Nanobody mutations at a helix and strand surface of histamine N-methyltransferase

The site on histamine N-methyltransferase posed a mixed chemical problem. A helix carrying charged and small nonpolar side chains lay beside a loop and a strand with accessible backbone groups, so a binder faced charge, grease and hydrogen-bonding partners close together. All structures and outcomes here were model predictions, and none came from experiment.

Target sequence: MTMRSLLSDHSHYVESFRLFLENSTEHQCMLEFIQKKLPGILSSIGSGKSTINILSVGGGAGEVDLQILAEVRAKYPGVVICNDVVEPSAEQISAYKERVAKTENLENIKFSWHKETSLEYESRMKASKEVKKWNFIHMIQMLYYVKDIPATIRFFHSLLEPGAKLLIILVSGKY

Starting nanobody: DVQLQASGGGSVQAGGSLRLSCVASQNLKDLQTVGWYRQVPGSQRERVALIIEDFLSYAGSVEGRFTISRDNAKNSIYLQMNNLKPEDSAVYYCRARDGRAYWGQGTQVTVSS

A model of the two together, with the target as the first chain:
């Protein structure tokens, strides 16, 4: 599995990746990416910071999110992590909270769940006078459900702090 | 810094009930996750019941018998324990979390057969 930037903007704050699932399960590819590639991506998001702000767009039931958070904690021990989740399904949010309840070593993580679609979140943020910025935003297997993908990417890119990363993961072969 | 003080432990016969209380030193409403853990000597602390915002989660071994609640006006967390079994005997700890974890001192629960 090779990490590639879909937006190839090396002078700015965006990295985008497409995963290609040729001969392995989607789950195996995701685990391999998290273990082998993600730590390098995280190398700049928390340097010198007392808090890392993470936005999970389409966080689902939290399986991948908690694995990502484990890697962030390993890279930046003792740093407070604020993890906001944008997820429209009440059922998925409940499953996420149950997963959090059963997971150890989350002491320094503050979770916030926003029960809304990415478009609803975008609309609410555009109506707000105060715009929060993020150190890390990820969109994992959720862009398939978005009507205007370029507009969505541009919006969430605009929410990044200097040195921040936007991670996008899609299943290969789908458009 | 939040300080937690647990109370309400004691000895009871199997089938009996106890109610644990935990008082927080500051605004409990600002703490995202509150709950109870228990520990038997020689074992790791295990989750008993948590409140995450408005979501309640119970360990399978206590579901249906224990009820967790919070009263933010009194800065208090409660654990109502019904139909107690000898395997519920442990030191019970209350815990709160909001970017940091705070632990109360333990209160002993002993259930005799």
């Amino acid at each position: 599995m090779t990490m590639r930037s879909l937006l190839s903007d090396h002078s700015h704050y965006v990295e985008s990746f497409r995963l290609f699932l040729e001969n392995s399960t989607e789950h195996q590819c995701m685990l391999e990416f998290i273990q082998k590639k993600l730590p390098g991506i995280l190398s700049s998001i928390g340097s010198g910071k007392s808090t890392i702000n993470i936005l999970s767009v389409g966080g689902g039931a939290g399986e991948v999110d908690l694995q990502i958070l484990a890697e962030v904690r390993a890279k930046y021990p003792g740093v407070v992590i604020c993890n906001d989740v944008v997820e429209p399904s009440a059922e998925q949010i409940s499953a996420y909270k149950e997963r959090v309840a059963k997971t150890e070593n989350l002491e320094n993580i503050k979770f916030s769940w926003h029960k809304e679609t990415s478009l609803e979140y975008e609309s609410r943020m555009k109506a707000s006078k105060e715009v929060k910025k993020w150190n890390f935003i990820h969109m994992i297997q959720m862009l398939y459900y978005v009507k205007d993908i370029p507009a969505t990417i541009r919006f969430f890119h605009s929410l990044l702090e200097p040195g921040a990363k936007l991670l996008i993961i899609l299943v290969s072969g789908k458009y | 810094d939040v300080q937690l003080q647990a109370s309400g432990g004691g000895s009871v016969q199997a089938g009996g009930s106890l109610r644990l209380s935990c008082v927080a030193s500051q605004n409990l409403k600002d703490l995202q996750t509150v709950g109870w853990y228990r520990q038997v000597p020689g074992s790791q602390r295990e989750r008993v019941a948590l409140i995450i915002e408005d979501f309640l989660s119970y360990a399978g071994s206590v579901e249906g018998r224990f009820t967790i609640s919070r009263d933010n006006a009194k800065n208090s967390i409660y654990l109502q324990m019904n139909n107690l079994k000898p395997e519920d005997s442990a030191v019970y700890y209350c815990r709160a979390r909001d970017g940091r974890a705070y632990w109360g001192q333990g209160t002993q629960v002993t259930v005799s057969s």

Residues were numbered sequentially along each chain, without an antibody numbering scheme. Every mutation was in the binder, and each trial was compared with the parent, the best design up to that point.

1. R97Y/D98S changed CDR3. Binder Arg97 had hydrogen-bonded to the backbone of target Leu106 and Ile109 and lain against Leu106 and Glu107, while binder Asp98 had formed a salt bridge with target Lys110. Flag on R97Y/D98S: no real change in predicted affinity, so the parent stayed. Tyr97 rested on target Glu107, and Ser98 only grazed Lys110. The contacts did not explain why losing the polar bonds cost so little.

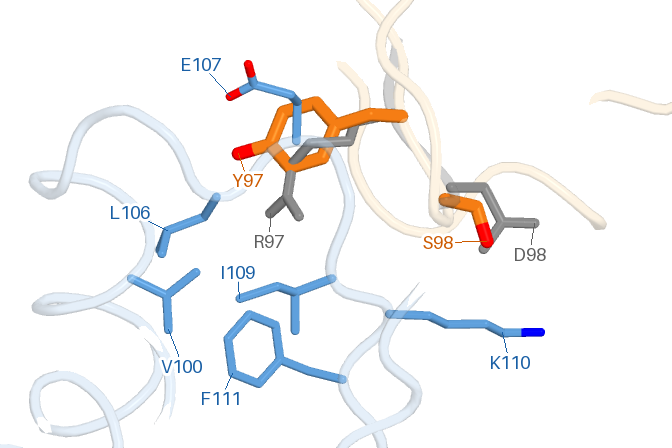
R97Y/D98S near target Leu106, Glu107, Ile109 and Lys110, with old side chains in gray, new ones in orange and target residues in blue. Only one of the repeated predictions is pictured each time, with dashes for its possible hydrogen bonds; only those that persist from model to model count as bonds in the text.

2. F55Y/D98L replaced CDR2 Phe55, which lay along target helix residues Ser94, Lys97 and Glu98, and binder Asp98, the partner of target Lys110. Swapped into the parent, the pair severely impaired predicted binding and was dropped. Tyr55 kept the helix contacts and added a hydrogen bond to target Glu98. Leu98 found no stable partner, and binder Arg97 lost its bond to target Ile109. A nonpolar side chain at binder position 98 may have unsettled CDR3.

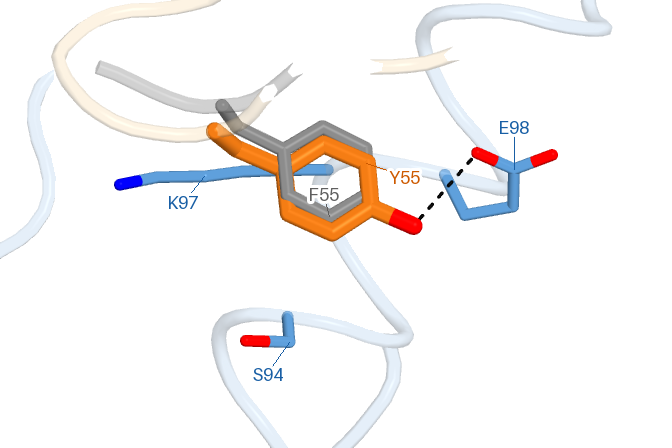
F55Y beside target Ser94, Lys97 and Glu98.

3. F55Y/G99S combined the same tyrosine, in place of the helix-facing Phe55, with a change at CDR3 Gly99, which had only brushed target Val80 and the stretch from Glu107 to Lys110. The predicted outcome was a gain in binding, and this design became the parent. Tyr55 again hydrogen-bonded to target Glu98, while Ser99 made little contact. A hydroxyl reaching a carboxylate without sacrificing ring packing was a plausible cause, though serine could have contributed. The result also pointed to D98L as the liability in trial 2.

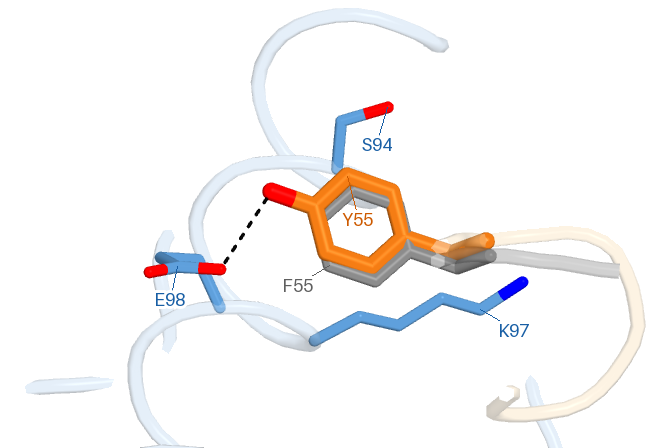
F55Y with target helix residues Ser94, Lys97 and Glu98.

4. E53D/Y55F shortened CDR2 Glu53, which paired with target Lys97 and packed against Trp113, and removed the Tyr55 hydroxyl that bonded to target Glu98. With both in place, predicted binding fell, and the parent stood. Asp53 kept the salt bridge but no longer reached target Trp113. Phe55 kept its packing without the hydrogen bond. Either loss could have mattered.

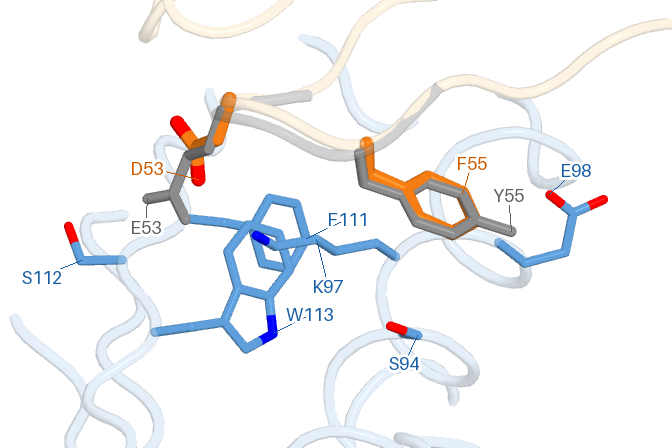
E53D/Y55F near target Ser94, Lys97, Glu98 and Trp113.

5. I52A/Y55K altered CDR2 Ile52, which sat among target Lys97, Val100, Ala101 and Trp113, and Tyr55, which lay on the helix. The pair was expected to lower affinity greatly and was discarded. The variant could not be placed reliably on the target. Alanine probably left a nonpolar patch unfilled, and lysine replaced a ring with positive charge near target Lys97.

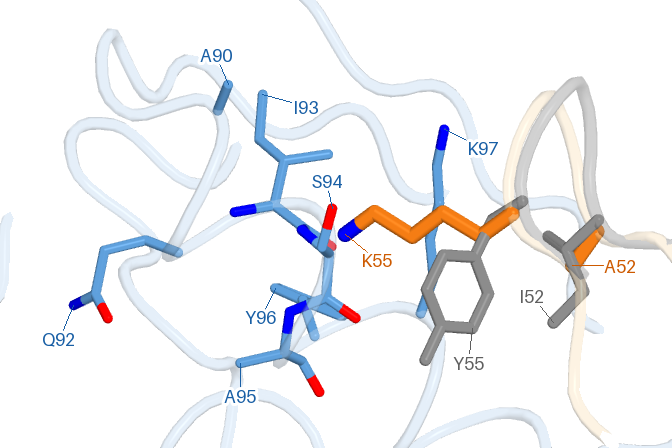
I52A/Y55K laid onto the parent's pose, near target Ile93, Ser94 and Lys97.

6. Q32S/D54Y replaced CDR1 Gln32, which packed against target Phe111 and hydrogen-bonded to its backbone, and CDR2 Asp54, which formed a salt bridge with target Lys97. Flag on Q32S/D54Y: a large predicted affinity loss, leaving the parent unchanged. No dependable binding orientation emerged. Serine was probably too short to reach the strand, and tyrosine could not supply the negative charge.

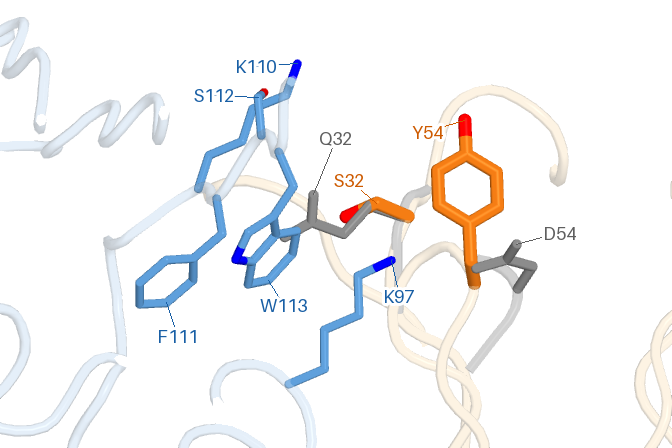
Q32S/D54Y laid onto the parent's pose, near target Lys97, Phe111 and Trp113.

7. I52F/Y55F put a ring in place of Ile52, on the patch around target Val100 and Trp113, and removed the Tyr55 hydroxyl that met target Glu98. Swapped into the parent, these mutations sharply weakened modelled binding and were rejected. Phe52 additionally reached target Phe111, but Phe55 touched only Glu98. Binder Asp54 lost its salt bridge, and binder Ser57 lost its hydrogen bond to target Glu98. The bulkier residue at 52 may have pushed CDR2 out of register.

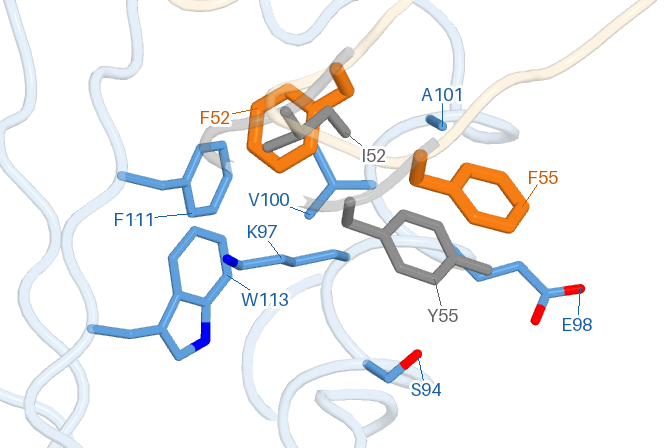
I52F/Y55F among target Lys97, Glu98, Val100, Ala101, Phe111 and Trp113.

8. S57A/R97N removed the CDR2 hydroxyl that bonded to target Glu98 and shortened the CDR3 arginine that reached the backbone of target Leu106 and Ile109. The computed outcome was a large loss of binding, and neither mutation was kept. Both new residues made only glancing contact. Binder Tyr55 also lost its bond to target Glu98, and binder Arg95 its salt bridge with target Glu107. Polar contacts thus failed on both helix and loop, which probably explained the drop.

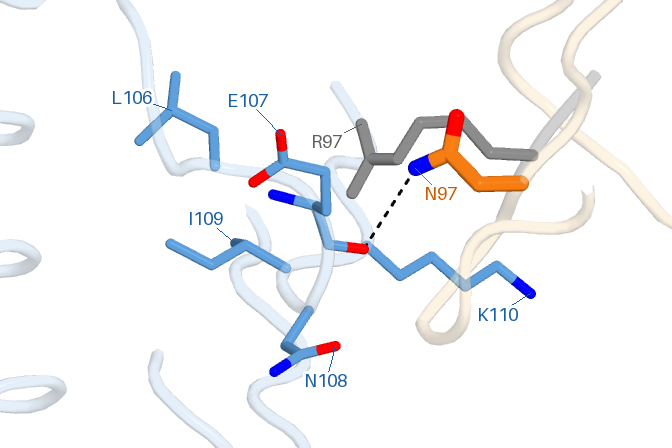
R97N near target Leu106, Glu107 and Ile109.

9. I52M/S99L replaced Ile52, seated against the target helix and Trp113, and Ser99, which skimmed target Val80, Asn108 and Lys110. With the pair in place, predicted binding fell steeply, so the parent remained. Met52 touched the same residues as isoleucine. Leu99 packed against target Val80 and Lys110 and made a backbone-to-backbone hydrogen bond with Asn108. However, binder Tyr55 and Ser57 both lost their bonds to target Glu98, perhaps because flexible methionine positioned CDR2 less well.

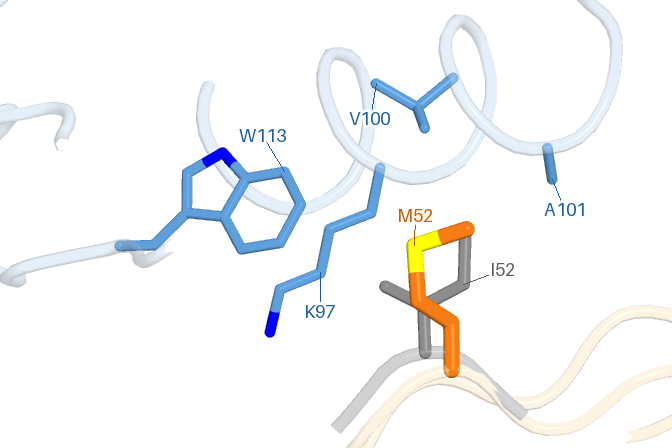
I52M beside target Lys97, Val100, Ala101 and Trp113.

10. K29L/S99L changed CDR1 Lys29, which had no lasting target contact, and the lightly engaged Ser99. The pair was expected to raise affinity, and this design became the parent. Leu99 packed against target Val80, Asn108 and Lys110 and bonded to the Asn108 backbone, although binder Arg47 lost its bond to the target Ala101 backbone. Leucine likely suited the valine and the hydrocarbon stem of the lysine. Leu29 stayed off the target, but an indirect contribution could not be excluded. The contrast with trial 9 cast suspicion on I52M.

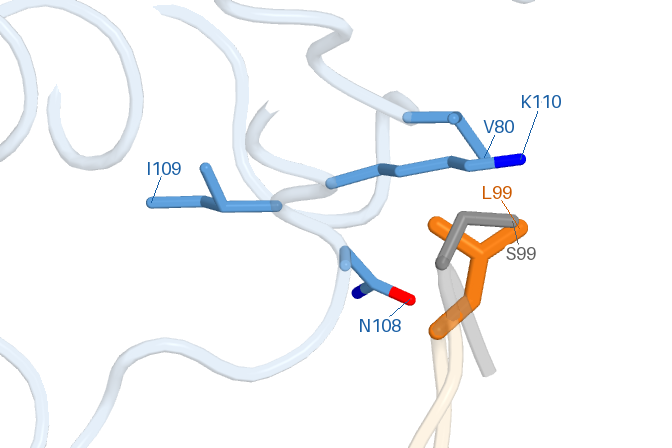
S99L beside target Val80, Asn108, Ile109 and Lys110.

11. Y55L/D98L replaced Tyr55, with its helix packing and bond to target Glu98, and binder Asp98, which now only brushed target Ile109 and Lys110. Flag on Y55L/D98L: a large drop in predicted affinity, so the pair was set aside. Leu55 touched target Lys97 and Glu98 but lost Ser94 and the hydrogen bond. Leu98 packed against target Lys110, which apparently did not compensate and may have carried its own cost, as in trial 2.

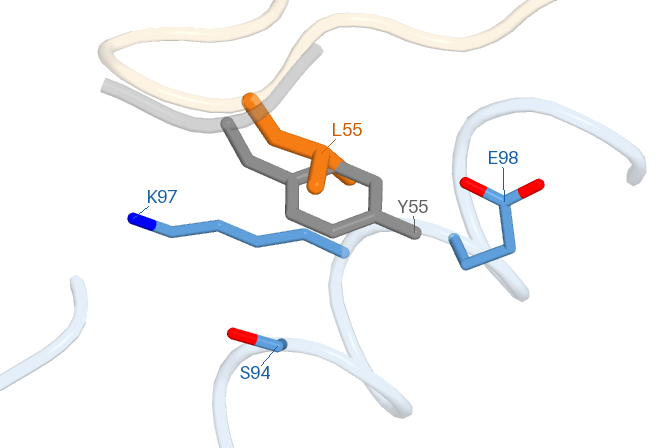
Y55L beside target Ser94, Lys97 and Glu98.

12. I52L/R97K made conservative changes to Ile52, then touching target Lys97, Ala101 and Trp113, and to binder Arg97, bonded to the target Leu106 and Ile109 backbone. Swapped into the parent, they greatly impaired predicted binding and were not retained. Leu52 exchanged target Ala101 for Val100, and the new lysine bonded only to Ile109. Altered branching and the loss of arginine's broad hydrogen-bonding group were possible causes, though the contact changes looked small for such a drop.

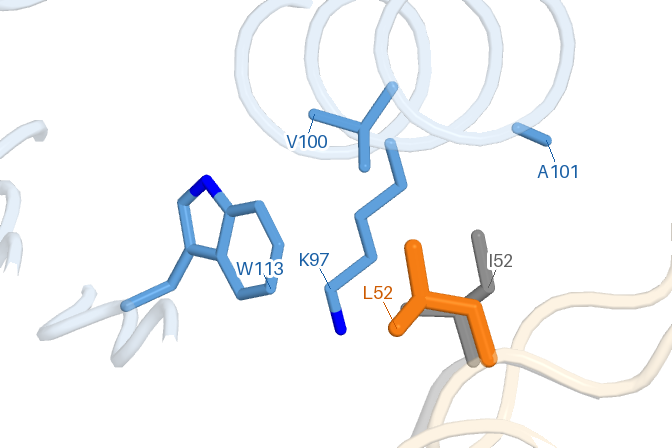
I52L among target Lys97, Val100, Ala101 and Trp113.

13. Q32S/R97Y replaced Gln32, which lay against target Lys110 and Phe111 and bonded to the Phe111 backbone, and binder Arg97, bonded to the Leu106 and Ile109 backbone. The predicted outcome was a severe loss of binding, and the parent held. Tyr97 made extensive backbone hydrogen bonds from target Leu106 to Lys110, but Ser32 hardly reached the strand and binder Leu99 lost its hold on Asn108. Since R97Y had been tolerated in trial 1, Q32S was the likelier cause, though the parent differed.

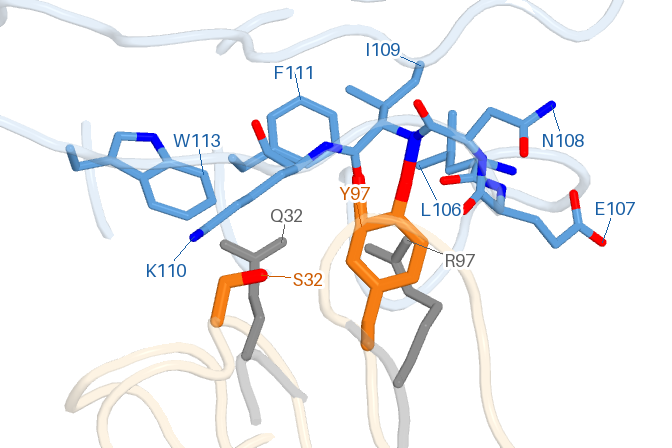
Q32S/R97Y near target Leu106 through Phe111 and Trp113.

14. S57N/L99M changed Ser57, the partner of target Glu98, and Leu99, which rested on target Val80, Asn108 and Lys110. With both in place, modelled binding fell sharply, and they were dropped. Asn57 lay against target Ala101 without bonding to Glu98. Met99 kept the backbone bond and reached target Cys82, but lost its packing on Asn108. The missing Glu98 bond echoed trial 8, although methionine may also have fitted less well.

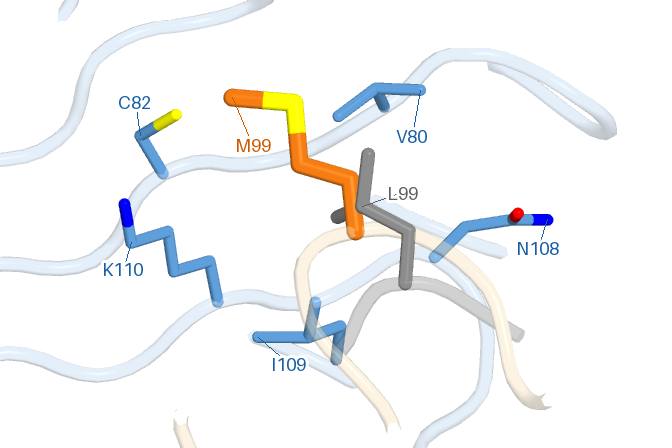
L99M near target Val80, Cys82, Asn108 and Lys110.

15. Y55Q/R97L removed the ring lying along target Ser94, Lys97 and Glu98 and the arginine bonded to the target Leu106 and Ile109 backbone. The pair was expected to lower affinity drastically and was rejected. No trustworthy placement of the variant was found. Glutamine probably could not replace the ring's flat surface, and leucine offered no side-chain hydrogen bonds.

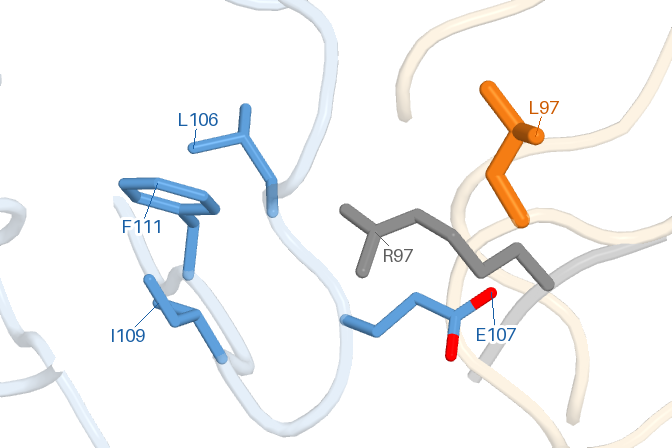
R97L laid onto the parent's pose, near target Leu106, Glu107, Ile109 and Phe111.

The best design overall came from trial 10 and carried K29L/F55Y/G99L relative to the start. Its predicted binding was far better, and its interface was modelled with confidence.

Final nanobody: DVQLQASGGGSVQAGGSLRLSCVASQNLLDLQTVGWYRQVPGSQRERVALIIEDYLSYAGSVEGRFTISRDNAKNSIYLQMNNLKPEDSAVYYCRARDLRAYWGQGTQVTVSS

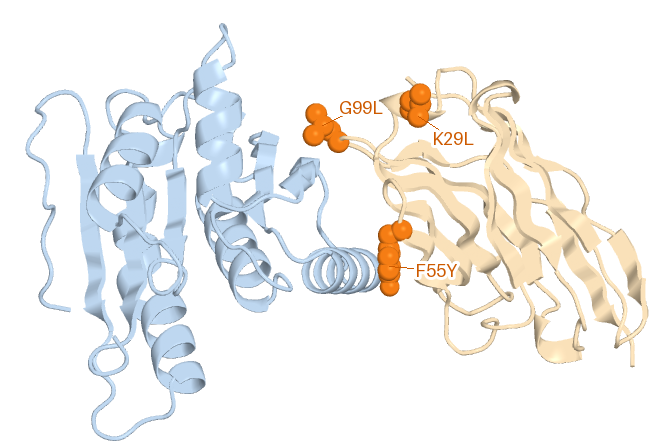
The whole final complex, with the target in pale blue, the binder in pale orange and side chains that differ from the start as orange spheres.

Because mutations came in pairs, the preferences at single positions remained inferences. Against the target helix, the predictions favored a tightly fitted CDR2. Binder position 52 did best as isoleucine, between the helix and target Trp113, and designs with smaller, larger or differently branched residues all fared much worse. Acidic Glu53 and Asp54 met target Lys97, with glutamate also long enough to reach Trp113. The Tyr55 ring covered the helix, while its hydroxyl and that of Ser57 served target Glu98.

Along the strands and loop, the predictions favored binder Gln32 for reaching the target Phe111 backbone and a leucine at 99 against target Val80, Asn108 and Lys110. Arginine at binder position 97 suited the loop backbone, though tyrosine was tolerated once. They argued against leucine at binder position 98, shortening Gln32, removing the ring at 55, and gaining new contacts at the expense of the hydrogen bonds to target Glu98.